# Nanobody design against a Bacteroidales GxxExxY protein

Target, a GxxExxY protein from Bacteroidales: MPLNEEYVQIGYDIIASAFEVRNSIGRGLREKFYEGALAYEISQKGYEVKRQVLIPAIYKGVVVEEAYKADIVVDNRVIIEVKAVGQMKENECRQLLTYLKLSDYRLGYLINFGAKLFKPGKVSETMPYKNGIYRFVNNI

Starting nanobody (VHH): EVQLVESGGGLVQAGESLRLSCAASGSNLSTSVAGWYRQPPGKQREGVAAIGRSGRQSYAESVKGRFAISKANAKNTVYLQMNSLRPEDTAVYYCKVHDQNEKYWGQGTQVTVSS

Backbone model:
Amino acid sequence: MPLNEEYVQIGYDIIASAFEVRNSIGRGLREKFYEGALAYEISQKGYEVKRQVLIPAIYKGVVVEEAYKADIVVDNRVIIEVKAVGQMKENECRQLLTYLKLSDYRLGYLINFGAKLFKPGKVSETMPYKNGIYRFVNNI
Amino acid sequence: EVQLVESGGGLVQAGESLRLSCAASGSNLSTSVAGWYRQPPGKQREGVAAIGRSGRQSYAESVKGRFAISKANAKNTVYLQMNSLRPEDTAVYYCKVHDQNEKYWGQGTQVTVSS
């Protein structure tokens, strides 16, 4: 099912916010600093932004309360994972899509502020992921 | 302030049906995960059914095929349709809602199934 216009706008604003952070402070800081700066920039665009959010899942009639901890959640709709590493690992990329599916979130971003090329890349089975921004969609 | 109020419990005969309701206030079920748990007499609370943000459902094996969980986002209410009830389904039934970092329980509603 395609994402509606509201999701598209949130996605655009997330990417714009990520560029503002990268252009303002560059590479080389710790993950937590980028997480805070990104959350700030997104909130300045009028969105509700929460950090370090415990995301539940469901399994055989139970709610699994600590299934996943998201770095940032925007308007209770979009999950963002923040990295500050030289090269992302395959399991990090696979993890986000898995979490979207387990939590019934439709849209997620993996943003690596440590990437040399800070631009959107394509999700691929082929590693390594060299770009700084990857968009994941869970079609539900 | 989030409050969950269960209703629809009662005394029924084996083989009959009941529908439980859990009305939520102060929370938005359209973005929440919800579930039904039960505590049989003298036993620990156990999961029965859960429903995700998108309406995806899951069930304990003991109730699969007999119980159906649903939600009506417009009424901010979660339901549990319980069919083909058995004496071992006798329990206090609790609604649970998990909204991001917050989790809430209802006060419970008694279901008693006589043979």

Residues are numbered sequentially along each chain, not by an antibody scheme. All structures and binding outcomes here are computed predictions, not measurements.

The site consists mostly of strands and loops. The nanobody's framework lies along target residues K60 to V63, while CDR2 reaches I58 and a polar patch formed by N76, D104 and Y105. CDR3 runs from the target's K50 and L54 past P56 to E65. The starting nanobody serves as the initial lead.

## Trial 1: T31→E + S58→T

Computed for T31→E + S58→T: essentially unaltered binding to the target. In CDR1, glutamate turns a faint contact with target N76 into a hydrogen bond. In CDR2, threonine keeps serine's contact with target I58 and its hydrogen bond to the G61 backbone, and also meets K60. These additions bring no clear gain, and neither edit is kept.

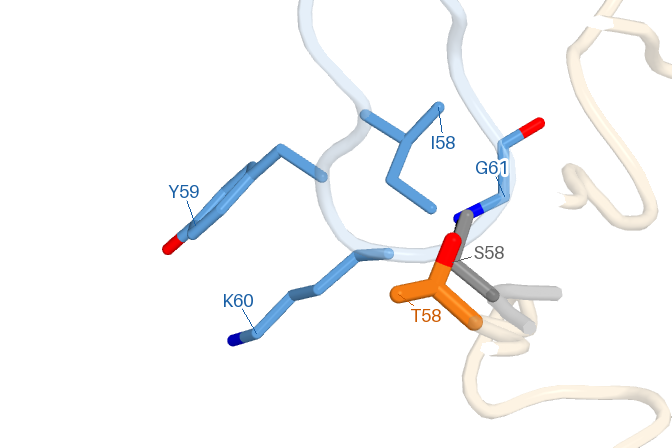
S58→T beside target I58, K60 and G61, with the old side chain gray, the new one orange and target residues blue. These views use one predicted model apiece and draw its polar contacts as dashes; only those that persist from model to model count as bonds in the text.

## Trial 2: N101→S + K103→S

N101→S + K103→S is expected to leave binding about as is. Both edits shorten CDR3 side chains. Position 101 loses its hydrogen bond to the target's L54 backbone, and position 103 trades a salt bridge with target E65 for a hydrogen bond. The tolerance suggests that neither original interaction is essential here. The lead is unchanged.

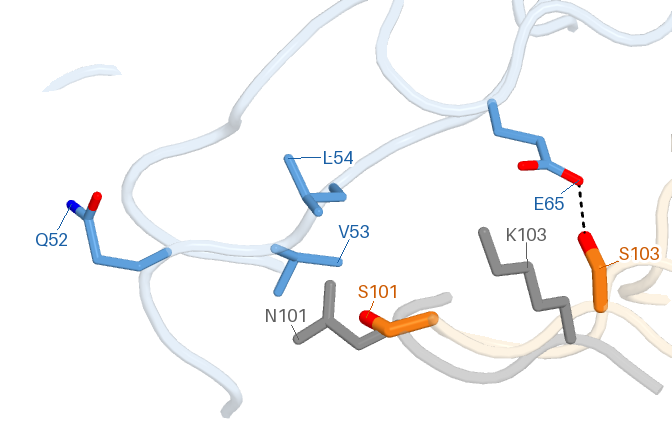
N101→S + K103→S with target V53, L54 and E65.

## Trial 3: S54→G

S54→G leaves the binder's predicted hold on the target about as it was. The CDR2 serine rests against target D104, whereas glycine only grazes it, and binder K96 loses some contact with target E65. The serine side chain appears to contribute little in this setting. The edit is not carried forward.

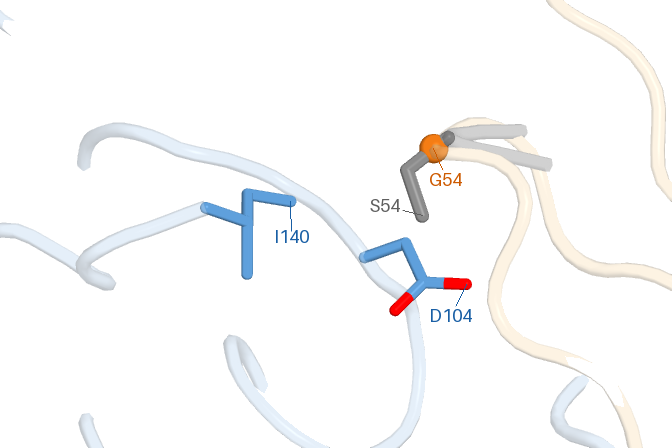
S54→G near target D104 and I140.

## Trial 4: G52→Q + G55→P + H98→W

In the G52→Q + G55→P + H98→W variant, the binder's modelled hold on the target is stronger. Where glycine offered almost no contact, Q52 lies against target I58, S103 and D104 and hydrogen-bonds to the L102 backbone. In CDR3, the larger W98 ring retains histidine's contacts with target P56 and E65, extends to V63 and adds a hydrogen bond to E65.

P55 has no lasting contact, though proline may stiffen CDR2. Better filling of the interface plausibly outweighs a few contacts lost nearby, but no single edit can be credited. This variant becomes the current lead.

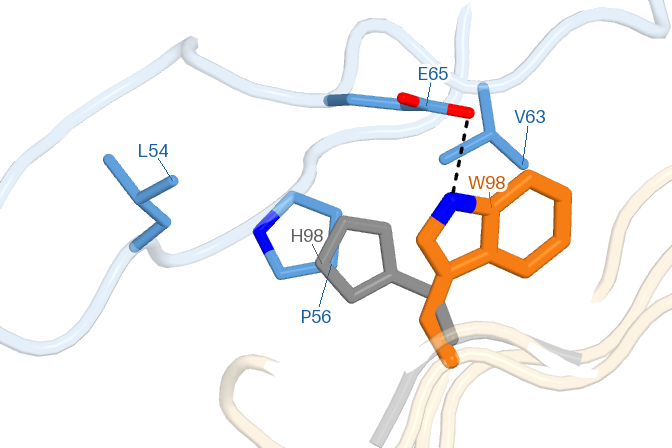
H98→W with target P56, V63 and E65.

## Trial 5: A50→H + Q52→L + K103→H

Predicted consequence of A50→H + Q52→L + K103→H: greatly weakened binding. The variant cannot be placed reliably on the target, so explanations rest on the lead's contacts. Histidine may crowd the spot where A50 meets target I58, leucine cannot supply Q52's hydrogen bond to the target's L102 backbone, and a mostly neutral H103 is a poor salt-bridge partner for target E65. All are discarded.

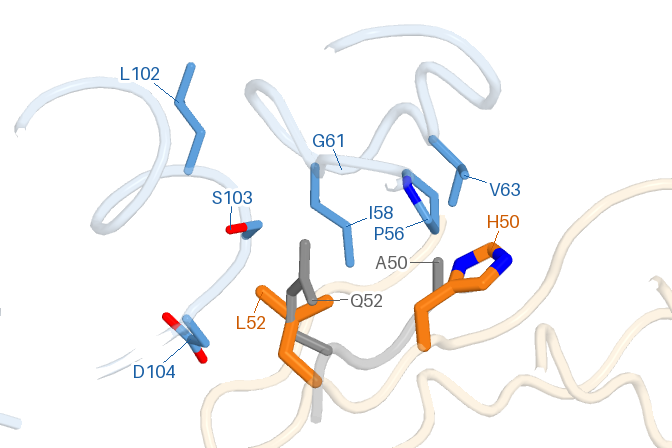
Q52→L + A50→H with target P56, I58, L102 and D104.

## Trial 6: R53→F

Against the target, the R53→F form is predicted to perform far worse than the current lead. This CDR2 arginine hydrogen-bonds to target N76, including its backbone, and to Y105, while lying along D104 and Y105. Phenylalanine retains only the contact with Y105. Farther away, binder V33 and Y37 lose their interactions with target V63. A nonpolar ring apparently cannot replace the polar network, and R53 stays.

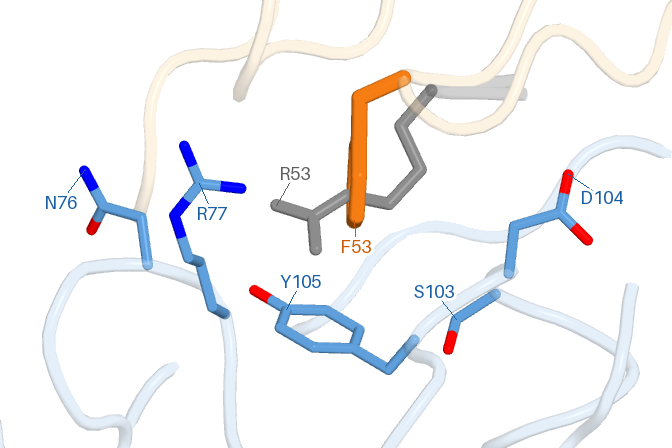
R53→F with target N76, D104 and Y105.

## Trial 7: Y59→N

Computed for Y59→N: roughly unaltered binding. This CDR2 position hydrogen-bonds to target G61 from backbone to backbone, which asparagine does too. That probably explains the tolerance, even though binder S58 loses contact with target I58 and binder A60 loses its backbone bond to target K60. The lead keeps its tyrosine.

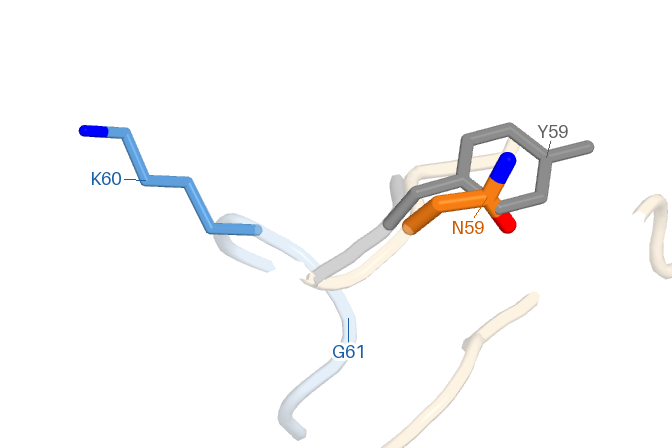
Y59→N beside target K60 and G61.

## Trial 8: R53→K

R53→K is expected to weaken binding. Lysine preserves the positive charge and still lies against target D104 and Y105, but the hydrogen bonds to N76 and Y105 disappear. Binder T31 also loses a hydrogen bond to target N76, while binder S54 gains a backbone bond to target D104. Charge alone seems insufficient: arginine's broad, flat guanidinium group can bridge partners that lysine's amine does not. The edit is dropped.

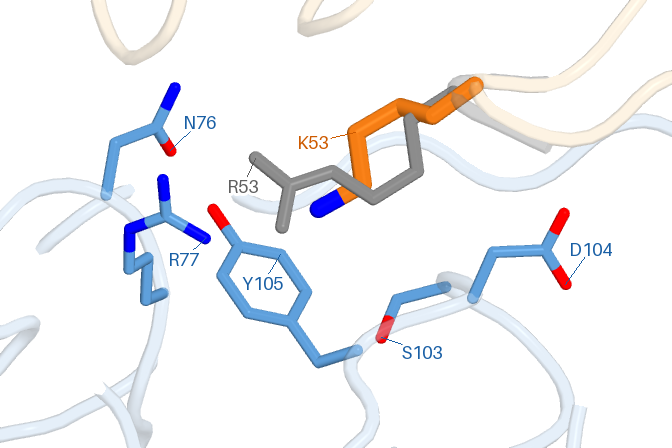
R53→K with target N76, D104 and Y105.

## Trial 9: S54→G

S54→G leaves the binder's predicted hold tighter than that of the current lead. Here serine touches and hydrogen-bonds to target D104, and glycine makes a hydrogen bond through its backbone instead. Binder R56 rearranges, giving up its D104 salt bridge and its bond to the target's L102 backbone. In exchange, it settles against target I58 and L102 and bonds to D104 through its own backbone.

The same edit was neutral in trial 3, before Q52, P55 and W98 were present. Glycine's flexibility may help the turn fit now that proline sits next door. G54 joins the lead.

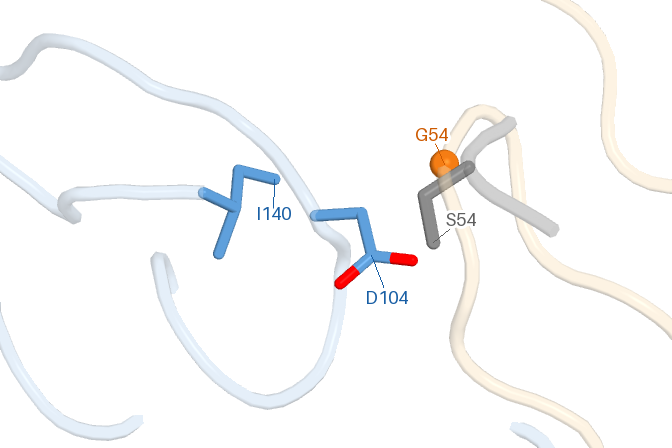
S54→G with target D104 and I140.

## Trial 10: G54→E + N101→G

In the G54→E + N101→G variant, the modelled hold on the target is much weaker. E54 makes no stable contact, and G101 loses the hydrogen bond to the target's L54 backbone. The nanobody shifts, gaining some contacts but breaking the framework hydrogen bonds from Y37 and V48 to target V63 and G61. Placing an acid beside target D104 is a plausible cause, although glycine could also loosen CDR3. Neither edit is kept.

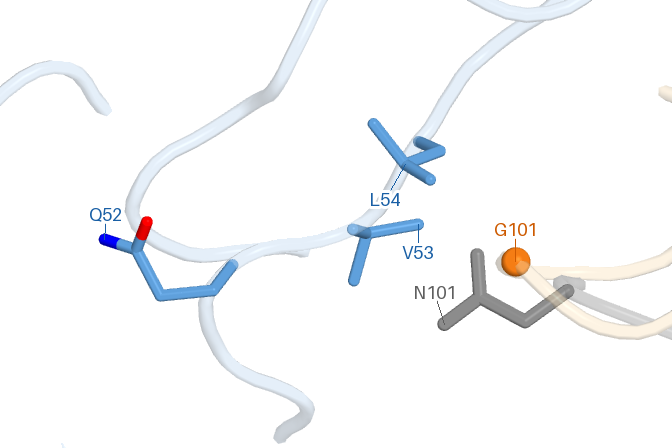
N101→G near target Q52, V53 and L54.

## Trial 11: G54→D + R56→Y + S58→Y

Expected consequence of G54→D + R56→Y + S58→Y: severely weakened binding. No dependable binding position emerges. Aspartate again brings negative charge toward target D104. Tyrosine replaces the arginine that hydrogen-bonds to the target's K101 backbone, and another bulky ring replaces the small serine beside target I58, Y59 and G61. Repulsion, crowding or both could be responsible. The lead stands.

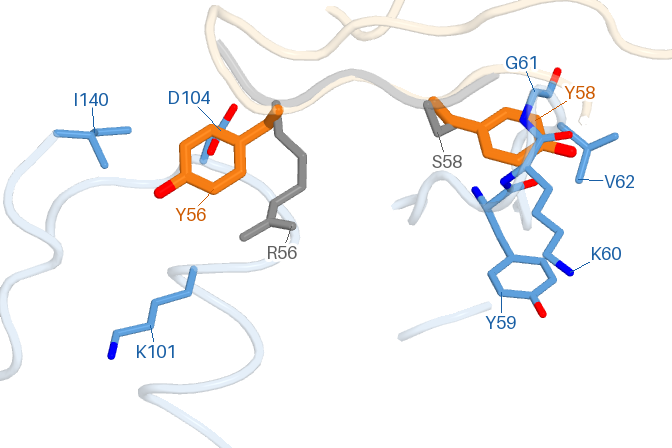
S58→Y + R56→Y, overlaid on the lead's pose, with target Y59, G61, K101 and D104.

## Trial 12: R53→G + Y59→N

The R53→G + Y59→N form is predicted to perform far worse than the current lead, and its placement on the target is uncertain. Glycine removes the entire side chain that engages target N76, D104 and Y105. Since Y59→N alone was tolerated on an earlier lead, losing the arginine is the likelier cause. Both edits are dropped.

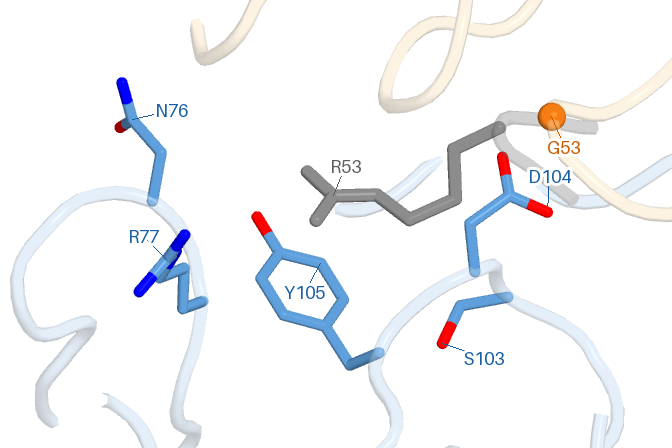
R53→G with target N76, D104 and Y105.

## Trial 13: A50→Q + R53→E

Computed for A50→Q + R53→E: much weaker binding. The modelled complex is too uncertain to give contacts. Glutamate reverses the charge next to target D104 and lacks arginine's hydrogen-bond donors, while glutamine may be too large beside target I58. The result fits the other changes at position 53, but the effects cannot be separated. The lead is unchanged.

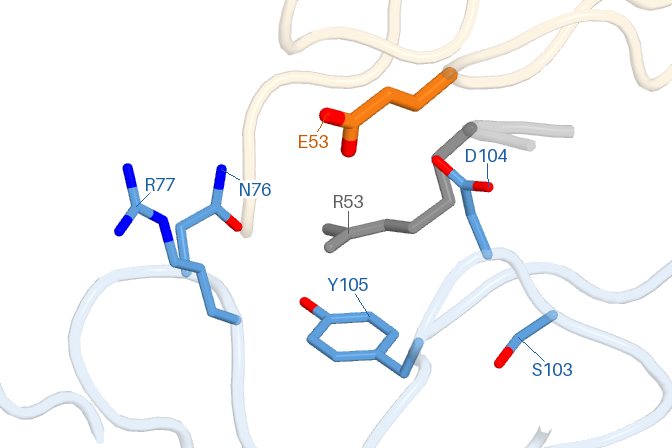
R53→E with target N76, D104 and Y105.

## Trial 14: A34→V + S58→G

A34→V + S58→G is expected to improve binding. Neither alanine nor valine at CDR1 position 34 has a persistent target contact, so any effect there is presumably indirect. G58 gives up serine's contacts with target I58 and Y59 and its hydrogen bond to G61, only brushing the surface.

Binder Y59 now forms backbone hydrogen bonds with target K60 and G61, and binder E61 reaches target K60, although binder A60 loses its bond there. Removing the serine side chain may let the backbones pair more favorably, but V34 could contribute too. Both edits enter the lead.

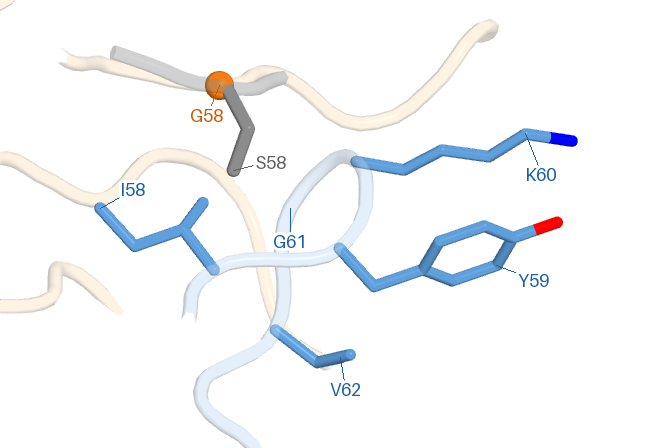
S58→G beside target I58, Y59, K60 and G61.

## Trial 15: W98→V + N101→I

W98→V + N101→I leaves the predicted hold looser than that of the current lead. Valine still meets target P56 and V63 but no longer touches or hydrogen-bonds to E65. Isoleucine loses the bond to the target's L54 backbone, and binder R56 loses its bond to the target's K101 backbone. Trial 2 tolerated losing the L54 bond, which points tentatively to the tryptophan, though isoleucine may carry its own cost. Neither edit is kept.

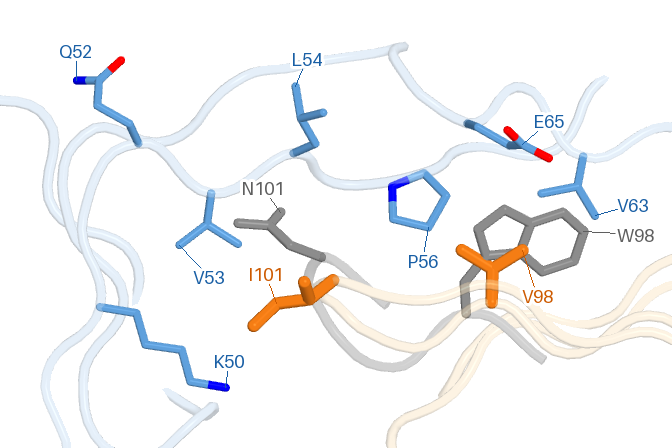
W98→V + N101→I with target L54, P56, V63 and E65.

## The best design

The best design comes from trial 14 and is predicted to bind far better than the start. It carries A34→V + G52→Q + S54→G + G55→P + S58→G + H98→W, and its interface is modelled with confidence.

Final sequence: EVQLVESGGGLVQAGESLRLSCAASGSNLSTSVVGWYRQPPGKQREGVAAIQRGPRQGYAESVKGRFAISKANAKNTVYLQMNSLRPEDTAVYYCKVWDQNEKYWGQGTQVTVSS

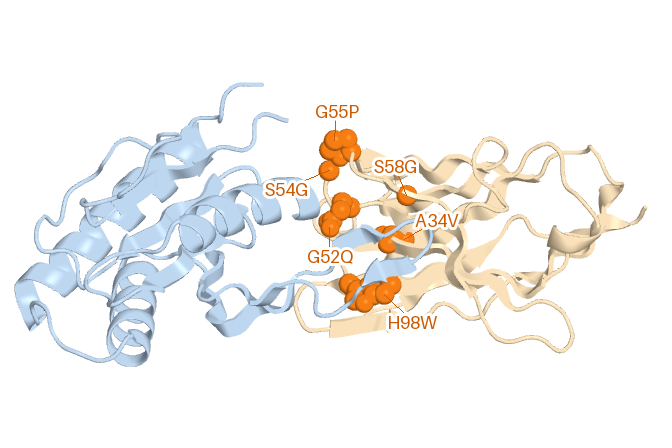
The final complex, with the target pale blue, the binder pale orange and side chains that differ from the start as orange spheres.

## What this target wants from a binder

The predictions most clearly favor arginine at binder position 53, hydrogen-bonding to target N76 and Y105 beside D104. Even lysine falls short. The favored design also has a polar glutamine at 52, spanning target I58 and the L102 backbone, and a large tryptophan at 98, covering target P56 and V63 while bonding to E65. Those two were only tested in combinations.

Elsewhere in CDR2, the predictions favor small residues: alanine at 50, glycine at 54 in the context of Q52 and P55, and glycine at 58 together with V34. These accompany close backbone contacts with target D104, K60 and G61. Framework Y37 and V48 hold the target's V63 and G61 backbone, and salt bridges join binder E61 to target K60 and binder K96 and K103 to target E65. Binder positions 59, 101 and 103 tolerate some small polar replacements.

The predictions argue against replacing R53 and, less certainly because the edits came in groups, against acids facing target D104, bulky side chains at 50 or 58, and shrinking W98.